# Fitting a Helical Minibinder to a DUF2200 Protein

A surface that mixes nonpolar and charged side chains poses two chemical problems at once. A binder must fit the nonpolar groups closely enough to displace water, yet leave each nearby charge either solvated or paired. The target here, a DUF2200 domain-containing protein from the Terrabacteria group, presents such a surface: its helices carry leucine, isoleucine and methionine alongside lysine, arginine and aspartate.

Target sequence: MANPKLLQMSFSRIYDAYVQKLARKGQSEQDLRTTITWLTGYSSTALQQQLDNQVSLTTFFTAMPQLNQNADKITGVICGVRVESITDPLMQRIRYLDKLVDELARGKDMAKILRA

The starting binder has 74 residues and meets this site with two helices.

Starting sequence: MRELTEEERERERQRKRALLEWLKGLARDTYKDYQRLKNELANTGDPEEAARLKKQIRVYAKKIDEFNEVIRSQ

This is the structural model for those sequences.
Amino acid sequence: MANPKLLQMSFSRIYDAYVQKLARKGQSEQDLRTTITWLTGYSSTALQQQLDNQVSLTTFFTAMPQLNQNADKITGVICGVRVESITDPLMQRIRYLDKLVDELARGKDMAKILRA
Amino acid sequence: MRELTEEERERERQRKRALLEWLKGLARDTYKDYQRLKNELANTGDPEEAARLKKQIRVYAKKIDEFNEVIRSQ
């Protein structure tokens, strides 16, 4: 599989873009970090290490400790794509995060964002 | 590593398109923030606030250029 420049972009660039989007909506970076650690299994410290090391999008999502066992409860449409229909594991994980960030940006309660 | 089937190659192309559309969305959001910051700068009379806004505007402009460079390289 080719590694185009897009897939080599650091996750920290995407993280910063999400922080900015959420700040515009009045939502905290801490809630973003809680959402990411819930989804990926990274601890807060491990997440920060990934950001500091500027790991690529591919590395971040393939090396994550564990996809949350309730991630399959993340459903709905984001950017015209139904999340539960995605079969590519990398794209699925990216779109899971994208969907959760959209919910956070809209002010959804964290207890509902972090599926139980 | 074995050669990819045509179905696997098509899946990779679809992945690239989906990632590109996702990145374009992030770039548009960043550009909206950049425009908002420029409007705030135009409306402030406080020199300390203006200096802070100018710094943020430069950071956002750089992020936009980097997103666009990646987008155009596809």

Every structure and every effect on binding described here comes from computation rather than experiment. Each mutant is compared with its parent, the best design so far, and its substitutions are carried forward only if it comes out ahead. Substitutions always refer to the binder.

## 1. W22F

The W22F mutant comes out far ahead in the prediction and becomes the parent. Trp22, on the binder's first helix, lies against the target's Ile14, Leu57 and Ile94 and forms a hydrogen bond with Tyr18. Phenylalanine gives up that bond, keeps the nonpolar partners and also reaches target Arg95 and Asp98. The smaller ring probably fits this hydrophobic pocket well enough to outweigh the lost bond.

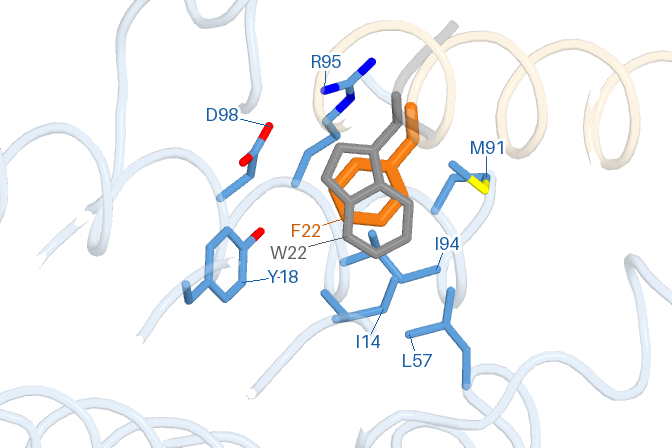
W22F beside target Ile14, Tyr18, Leu57 and Ile94, with the old side chain gray, the new one orange and target residues blue. The close-ups each come from a single predicted structure, whose polar contacts are dashed; the description keeps to bonds found in a majority of the models.

## 2. F22Q

F22Q falls far behind in the prediction. The parent's ring sits among target Ile14, Leu57 and Ile94, whereas the mutant cannot be placed reliably on the target. A flexible, polar amide is presumably a poor replacement in such nonpolar surroundings.

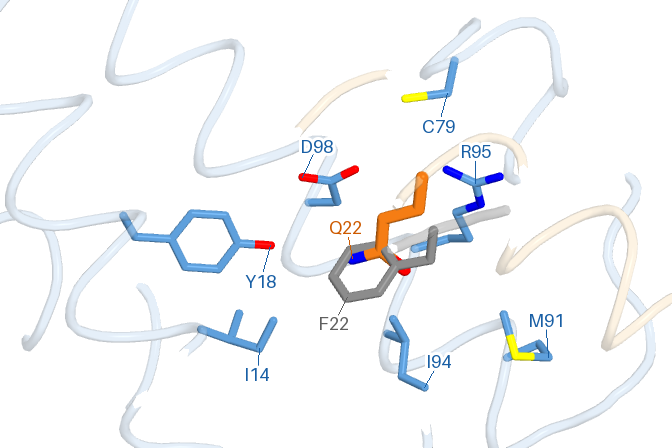
F22Q with target Ile14, Tyr18, Met91 and Ile94.

## 3. L19W

With L19W, the design comes out far behind its parent in the prediction. Binder Leu19, one turn from Phe22, rests against target Leu6 and Met91. No dependable arrangement of the complex emerges with tryptophan, which suggests that its rigid indole does not fit the space leucine fills.

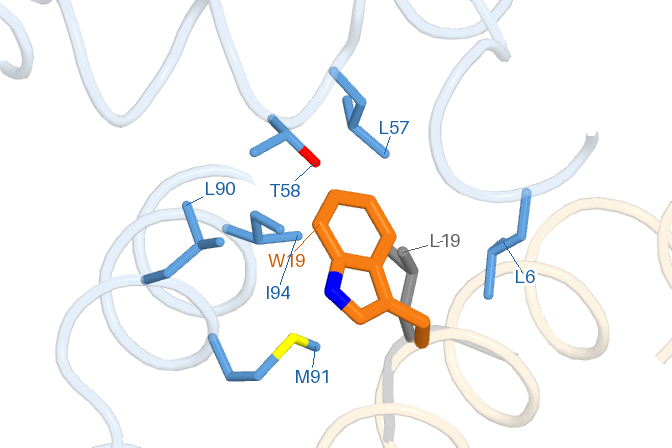
L19W with target Leu6, Leu57, Met91 and Ile94.

## 4. Q74E

Q74E comes out about level in the prediction, so the parent stands. The binder's terminal Gln74 touches target Asn3 and Leu6 and forms a hydrogen bond with the former. Glutamate retains only the Leu6 contact. A hydrogen bond at a chain end may be worth little, since water can readily replace it.

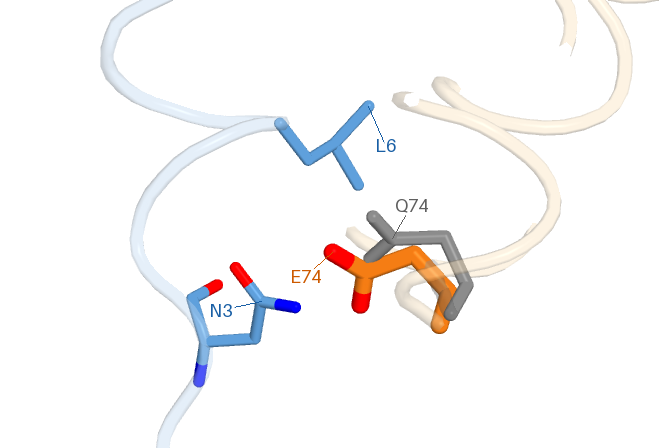
Q74E beside target Asn3 and Leu6.

## 5. R15T+K16R+D29P+Q74M

The prediction puts R15T+K16R+D29P+Q74M far behind. Salt bridges from binder Arg15 to target Asp88 and from binder Asp29 to target Lys21 disappear. The new Arg16 finds no steady partner, Met74 touches target Asn3 without a hydrogen bond, and the binder shifts on the site. Proline may also distort the first helix, but no single substitution can be blamed.

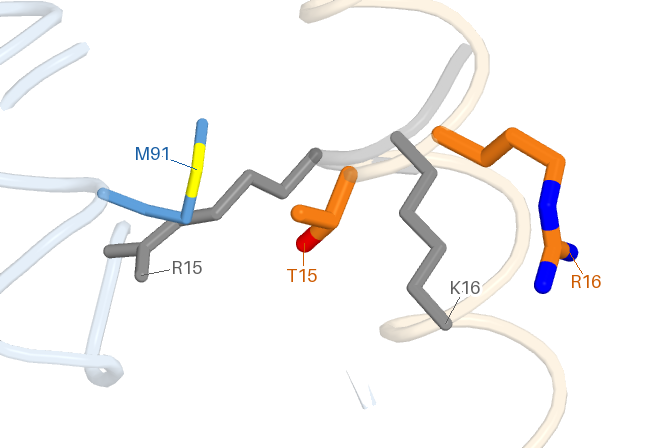
R15T and K16R near target Met91, with the old binder laid onto the new pose.

## 6. R15T+A18M

R15T+A18M comes out behind in the prediction. Binder Arg15 pairs with target Asp88 while lying along Leu90 and Met91; the short, neutral threonine offers only a hydrogen bond to Asp88. Binder Met18 touches target Met91, as alanine does. Losing arginine's charge and reach is a plausible cause, although the two substitutions are not separated.

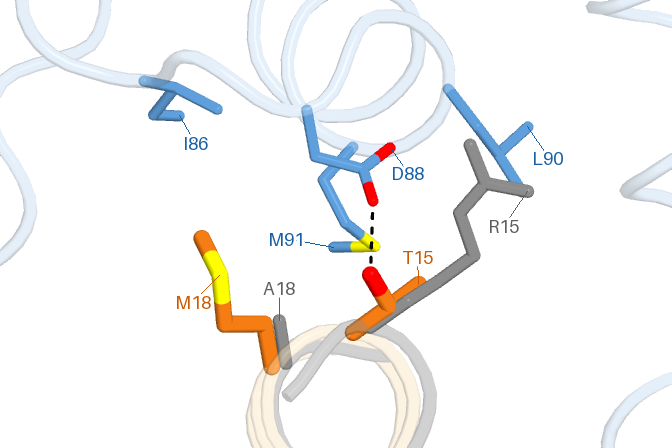
R15T and A18M with target Asp88, Leu90 and Met91.

## 7. F22W+D29E

F22W+D29E trails the parent by a wide margin in the prediction. Tryptophan recovers its hydrogen bond to target Tyr18 but loses Arg95 and Asp98. Binder Glu29 pairs with target Arg24 instead of Lys21, while binder Leu37 and Glu40 lose their contacts with that arginine. Given mutant 1, the return to tryptophan could explain the decline by itself.

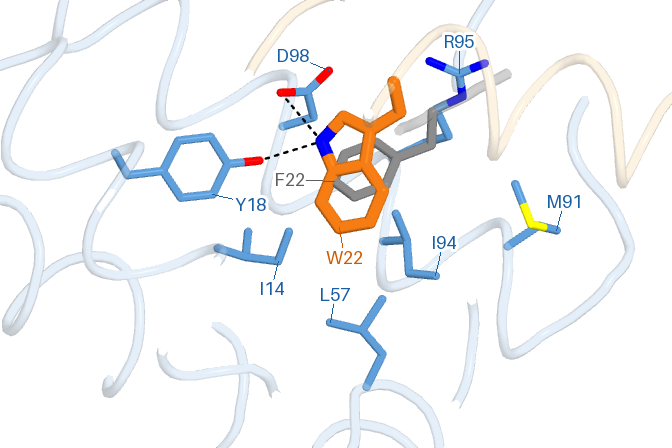
F22W with target Ile14, Tyr18, Arg95 and Asp98.

## 8. L19M+D29F

The L19M+D29F mutant lands far behind in the prediction. Met19 keeps leucine's contacts with target Leu6 and Met91 and adds Leu57 and Ile94. Binder Phe29 lies against target Lys21 but cannot form aspartate's salt bridge. The cost may come from the missing charge pair, from methionine's flexibility or from both; touching more residues does not ensure a better fit.

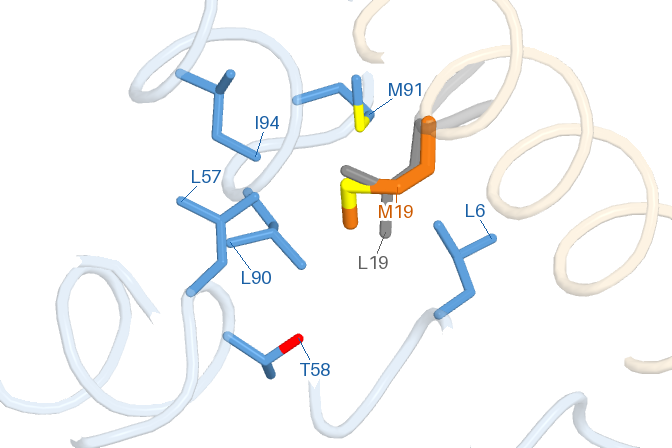
L19M among target Leu6, Leu57, Met91 and Ile94.

## 9. E69Y

E69Y leaves the prediction essentially unchanged and is not kept. On the binder's second helix, Glu69 forms a salt bridge with target Lys5, and tyrosine instead rests against that lysine. Lysine has both a charged tip and a hydrocarbon stem, so the two interactions may be of similar value here.

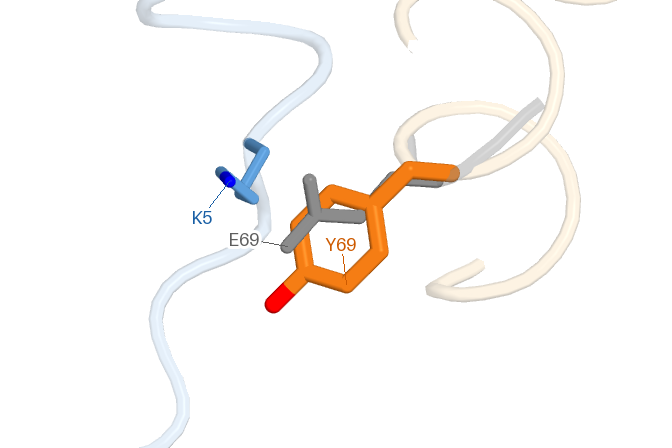
E69Y beside target Lys5.

## 10. F22Q+S73L

Together, F22Q+S73L come out far behind in the prediction. In the parent, Phe22 fills the hydrophobic pocket and Ser73 only grazes target Asn3 and Lys5. The mutant's position on the target is uncertain, as with F22Q alone. Leu73 evidently does not compensate, and its own effect is unknown.

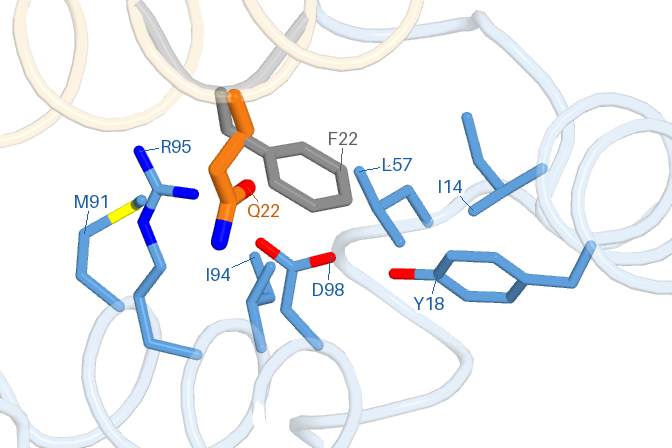
F22Q near target Ile14, Leu57 and Ile94, with the mutant laid onto the parent's pose.

## 11. R15H+V70A

R15H+V70A drops far behind in the prediction. The parent's Arg15 pairs with target Asp88, and its Val70 covers target Lys5, Leu6 and Met9. Histidine is shorter than arginine and mostly neutral, while alanine offers less nonpolar surface than valine. Either loss could matter, but the model gives no trustworthy complex to inspect.

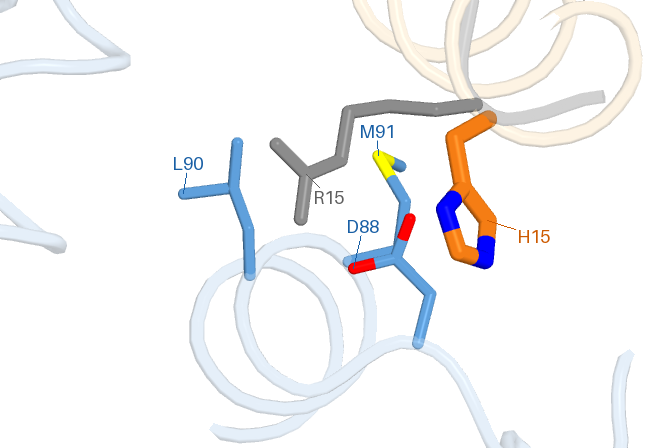
R15H near target Asp88, Leu90 and Met91, with the mutant laid onto the parent's pose.

## 12. Q74N

Q74N roughly ties with the parent in the prediction, and glutamine stays. Although one methylene shorter, asparagine preserves the hydrogen bond to target Asn3 and the contacts with Asn3 and Leu6. Along with Q74E, this points to a tolerant chain end.

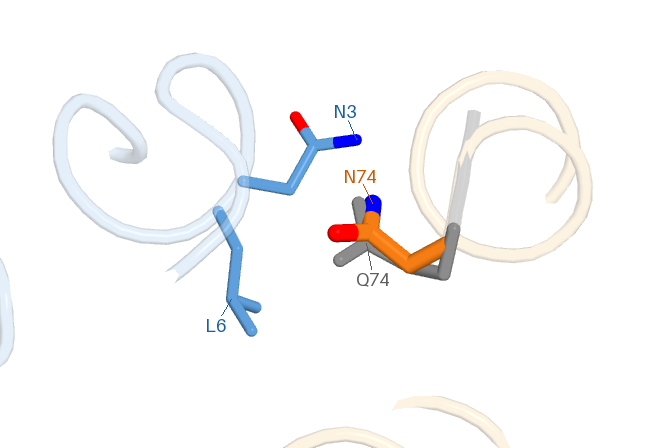
Q74N beside target Asn3 and Leu6.

## 13. A18E+F22W

The prediction places A18E+F22W far behind. Binder Glu18 touches target Met91 as alanine does, and this time tryptophan meets the same target residues as phenylalanine, so the contacts do not explain the result. Tryptophan at position 22 fares poorly in each comparison, perhaps through crowding, and a charge beside Met91 may add a cost.

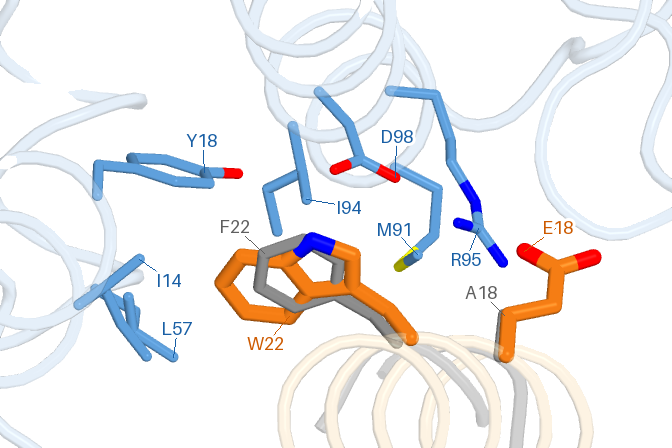
F22W and A18E with target Ile14, Tyr18, Met91 and Ile94.

## 14. V70M

V70M comes out behind in the prediction. Valine, on the second helix, nestles against target Lys5, Leu6 and Met9. Methionine keeps Met9 but exchanges the others for Arg13, and binder Glu69 loses its salt bridge to target Lys5. A compact, branched side chain appears to suit this spot better than a long one.

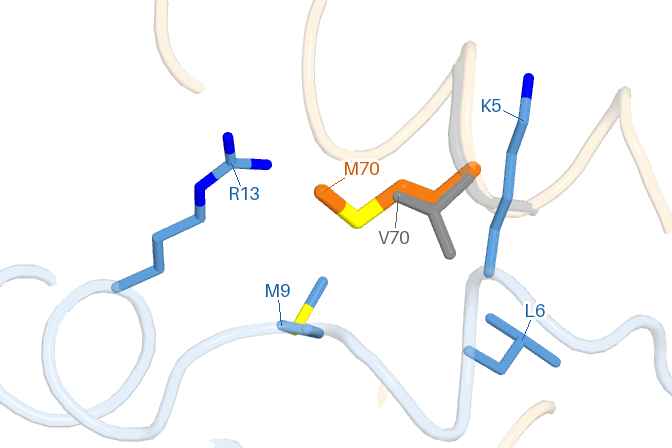
V70M with target Lys5, Leu6, Met9 and Arg13.

## 15. Y60F+K63I

Y60F+K63I moves ahead in the prediction, and both substitutions pass into the parent. On the second helix, Phe60 still lies against target Gln20, without tyrosine's hydrogen bond to that residue's backbone. Binder Lys63 only brushes target Asp16 and Gln20, whereas isoleucine settles onto Ala17 and Gln20. Binder Val59 also gains contact with Gln20. Closer nonpolar packing along this target helix is a likely explanation, though the credit belongs to the pair.

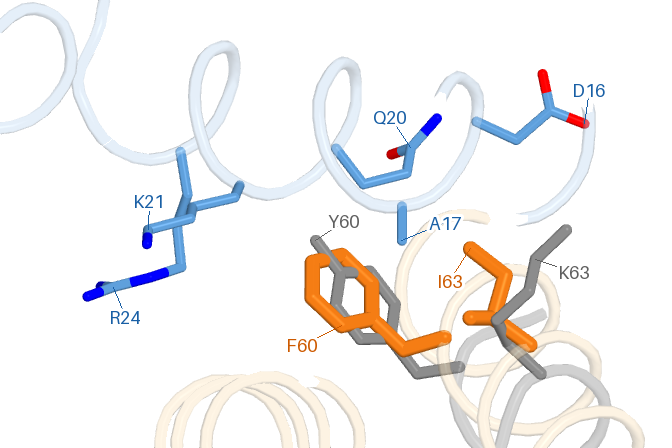
K63I and Y60F with target Asp16, Ala17, Gln20 and Arg24.

## 16. K16I+L26V+R36E+L37M

The K16I+L26V+R36E+L37M mutant comes out ahead in the prediction and becomes the parent. All four positions lie on the first helix. Ile16 packs against target Leu6 and Leu7, where lysine hardly reaches the surface. Binder Glu36 replaces a like-charge approach to target Arg24 with a salt bridge, and binder Met37 leans on the same arginine. The shorter Val26 gives up target Ile14 and Tyr18 and only skims Ala17. The new packing and charge pairing may outweigh that loss, but their shares are unresolved.

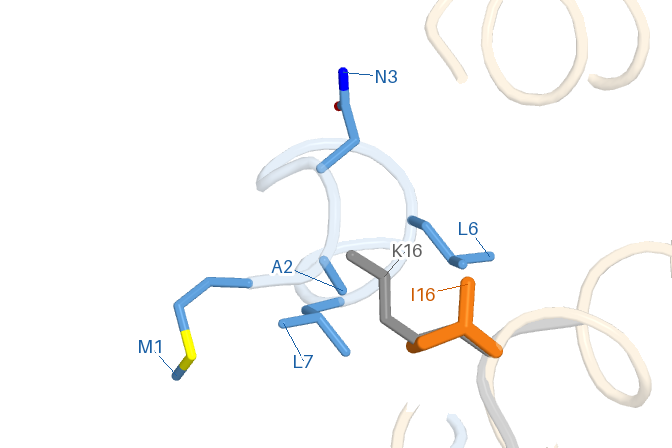
K16I with target Ala2, Asn3, Leu6 and Leu7.

## 17. I16Y+M37Y+F67Y+Q74L

I16Y+M37Y+F67Y+Q74L ends up far behind in the prediction. Tyr16 leaves target Leu7 and bonds to the backbone of Asn3. Binder Tyr67 bonds to the backbone of target Arg13 but loses phenylalanine's packing against Arg13, Ile14 and Ala17. Binder Tyr37 stays on target Arg24, and binder Leu74 loses the hydrogen bond to Asn3. The new polar contacts seem a poor exchange for nonpolar fit, though no substitution is isolated.

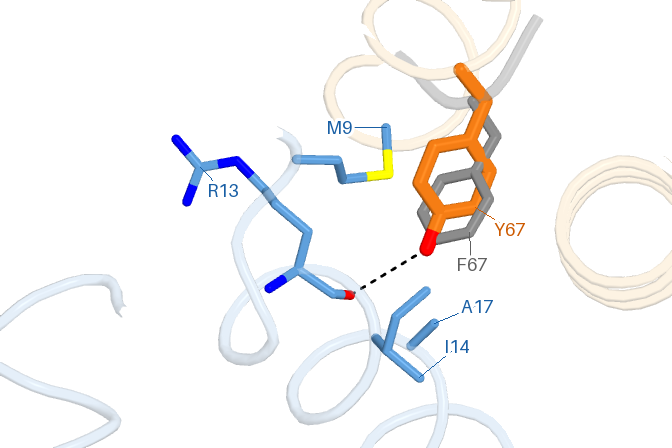
F67Y with target Met9, Arg13, Ile14 and Ala17.

## 18. L23W+Q74S

With L23W+Q74S, the binder falls far behind in the prediction. Its Leu23 touches target Leu6 and Met9; tryptophan extends to Ile14 and Leu57 as well, while binder Phe67 loses contact with Ile14. Ser74 keeps the hydrogen bond to target Asn3, although neighboring Ser73 loses its own. Since position 74 tolerates other polar residues, crowding by the indole is the likelier cause.

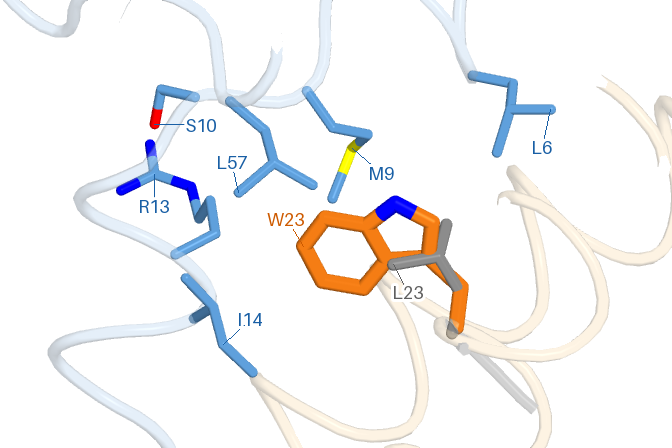
L23W among target Leu6, Met9, Ile14 and Leu57.

## 19. E3G+M37L

E3G+M37L comes out about even in the prediction and is not adopted. Binder position 3, in a loop, has no lasting contact with the target as either residue. At position 37, leucine rests on target Arg24 as methionine does, which suggests that L37M contributes little to the gain in mutant 16.

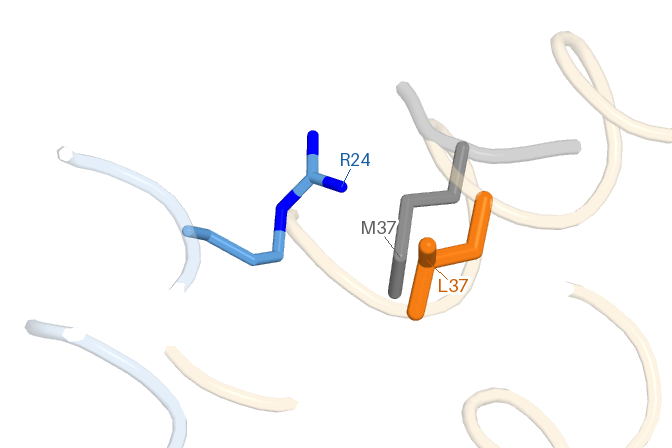
M37L beside target Arg24.

## What the target asks of a binder

The best design is mutant 16, which carries K16I+W22F+L26V+R36E+L37M+Y60F+K63I. It comes out far ahead of the starting binder in the prediction, and its interface is modelled with confidence.

Final sequence: MRELTEEERERERQRIRALLEFLKGVARDTYKDYQEMKNELANTGDPEEAARLKKQIRVFAKIIDEFNEVIRSQ

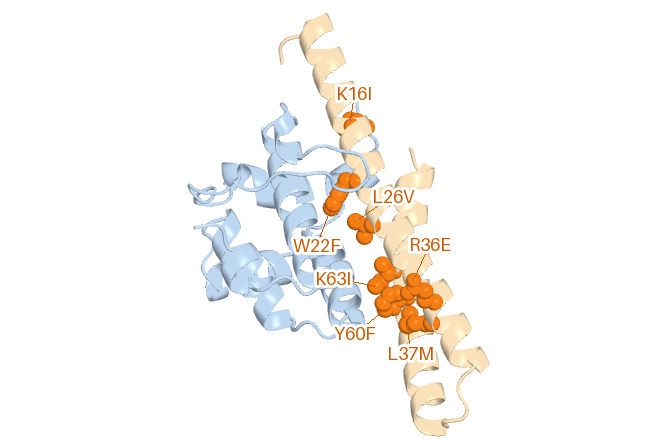
The final complex, with the target pale blue, the binder pale orange and side chains that differ from the start shown as orange spheres.

The predictions favor a nonpolar center built from side chains of closely matched size. The clearest preference is for phenylalanine at binder position 22, against target Ile14, Leu57 and Ile94. Around it, binder Ile16, Leu19, Leu23 and Val70 cover the patch formed by target Leu6, Leu7, Met9 and Met91. Binder Phe60, Ile63 and Phe67 extend the packing along the target helix bearing Ile14, Ala17 and Gln20, although their support comes from combined substitutions.

At the edges, the favored designs offer complementary charges: binder Arg15 for target Asp88, binder Asp29 for target Lys21, and binder Asp33, Glu36 and Glu40 for target Arg24. Binder positions 69 and 74 allow some variation. The predictions weigh against tryptophan at 19, 22 and probably 23, glutamine at 22 and methionine at 70. They also disfavor combinations that give up the salt bridges at 15 and 29 or exchange close nonpolar packing for hydrogen bonds.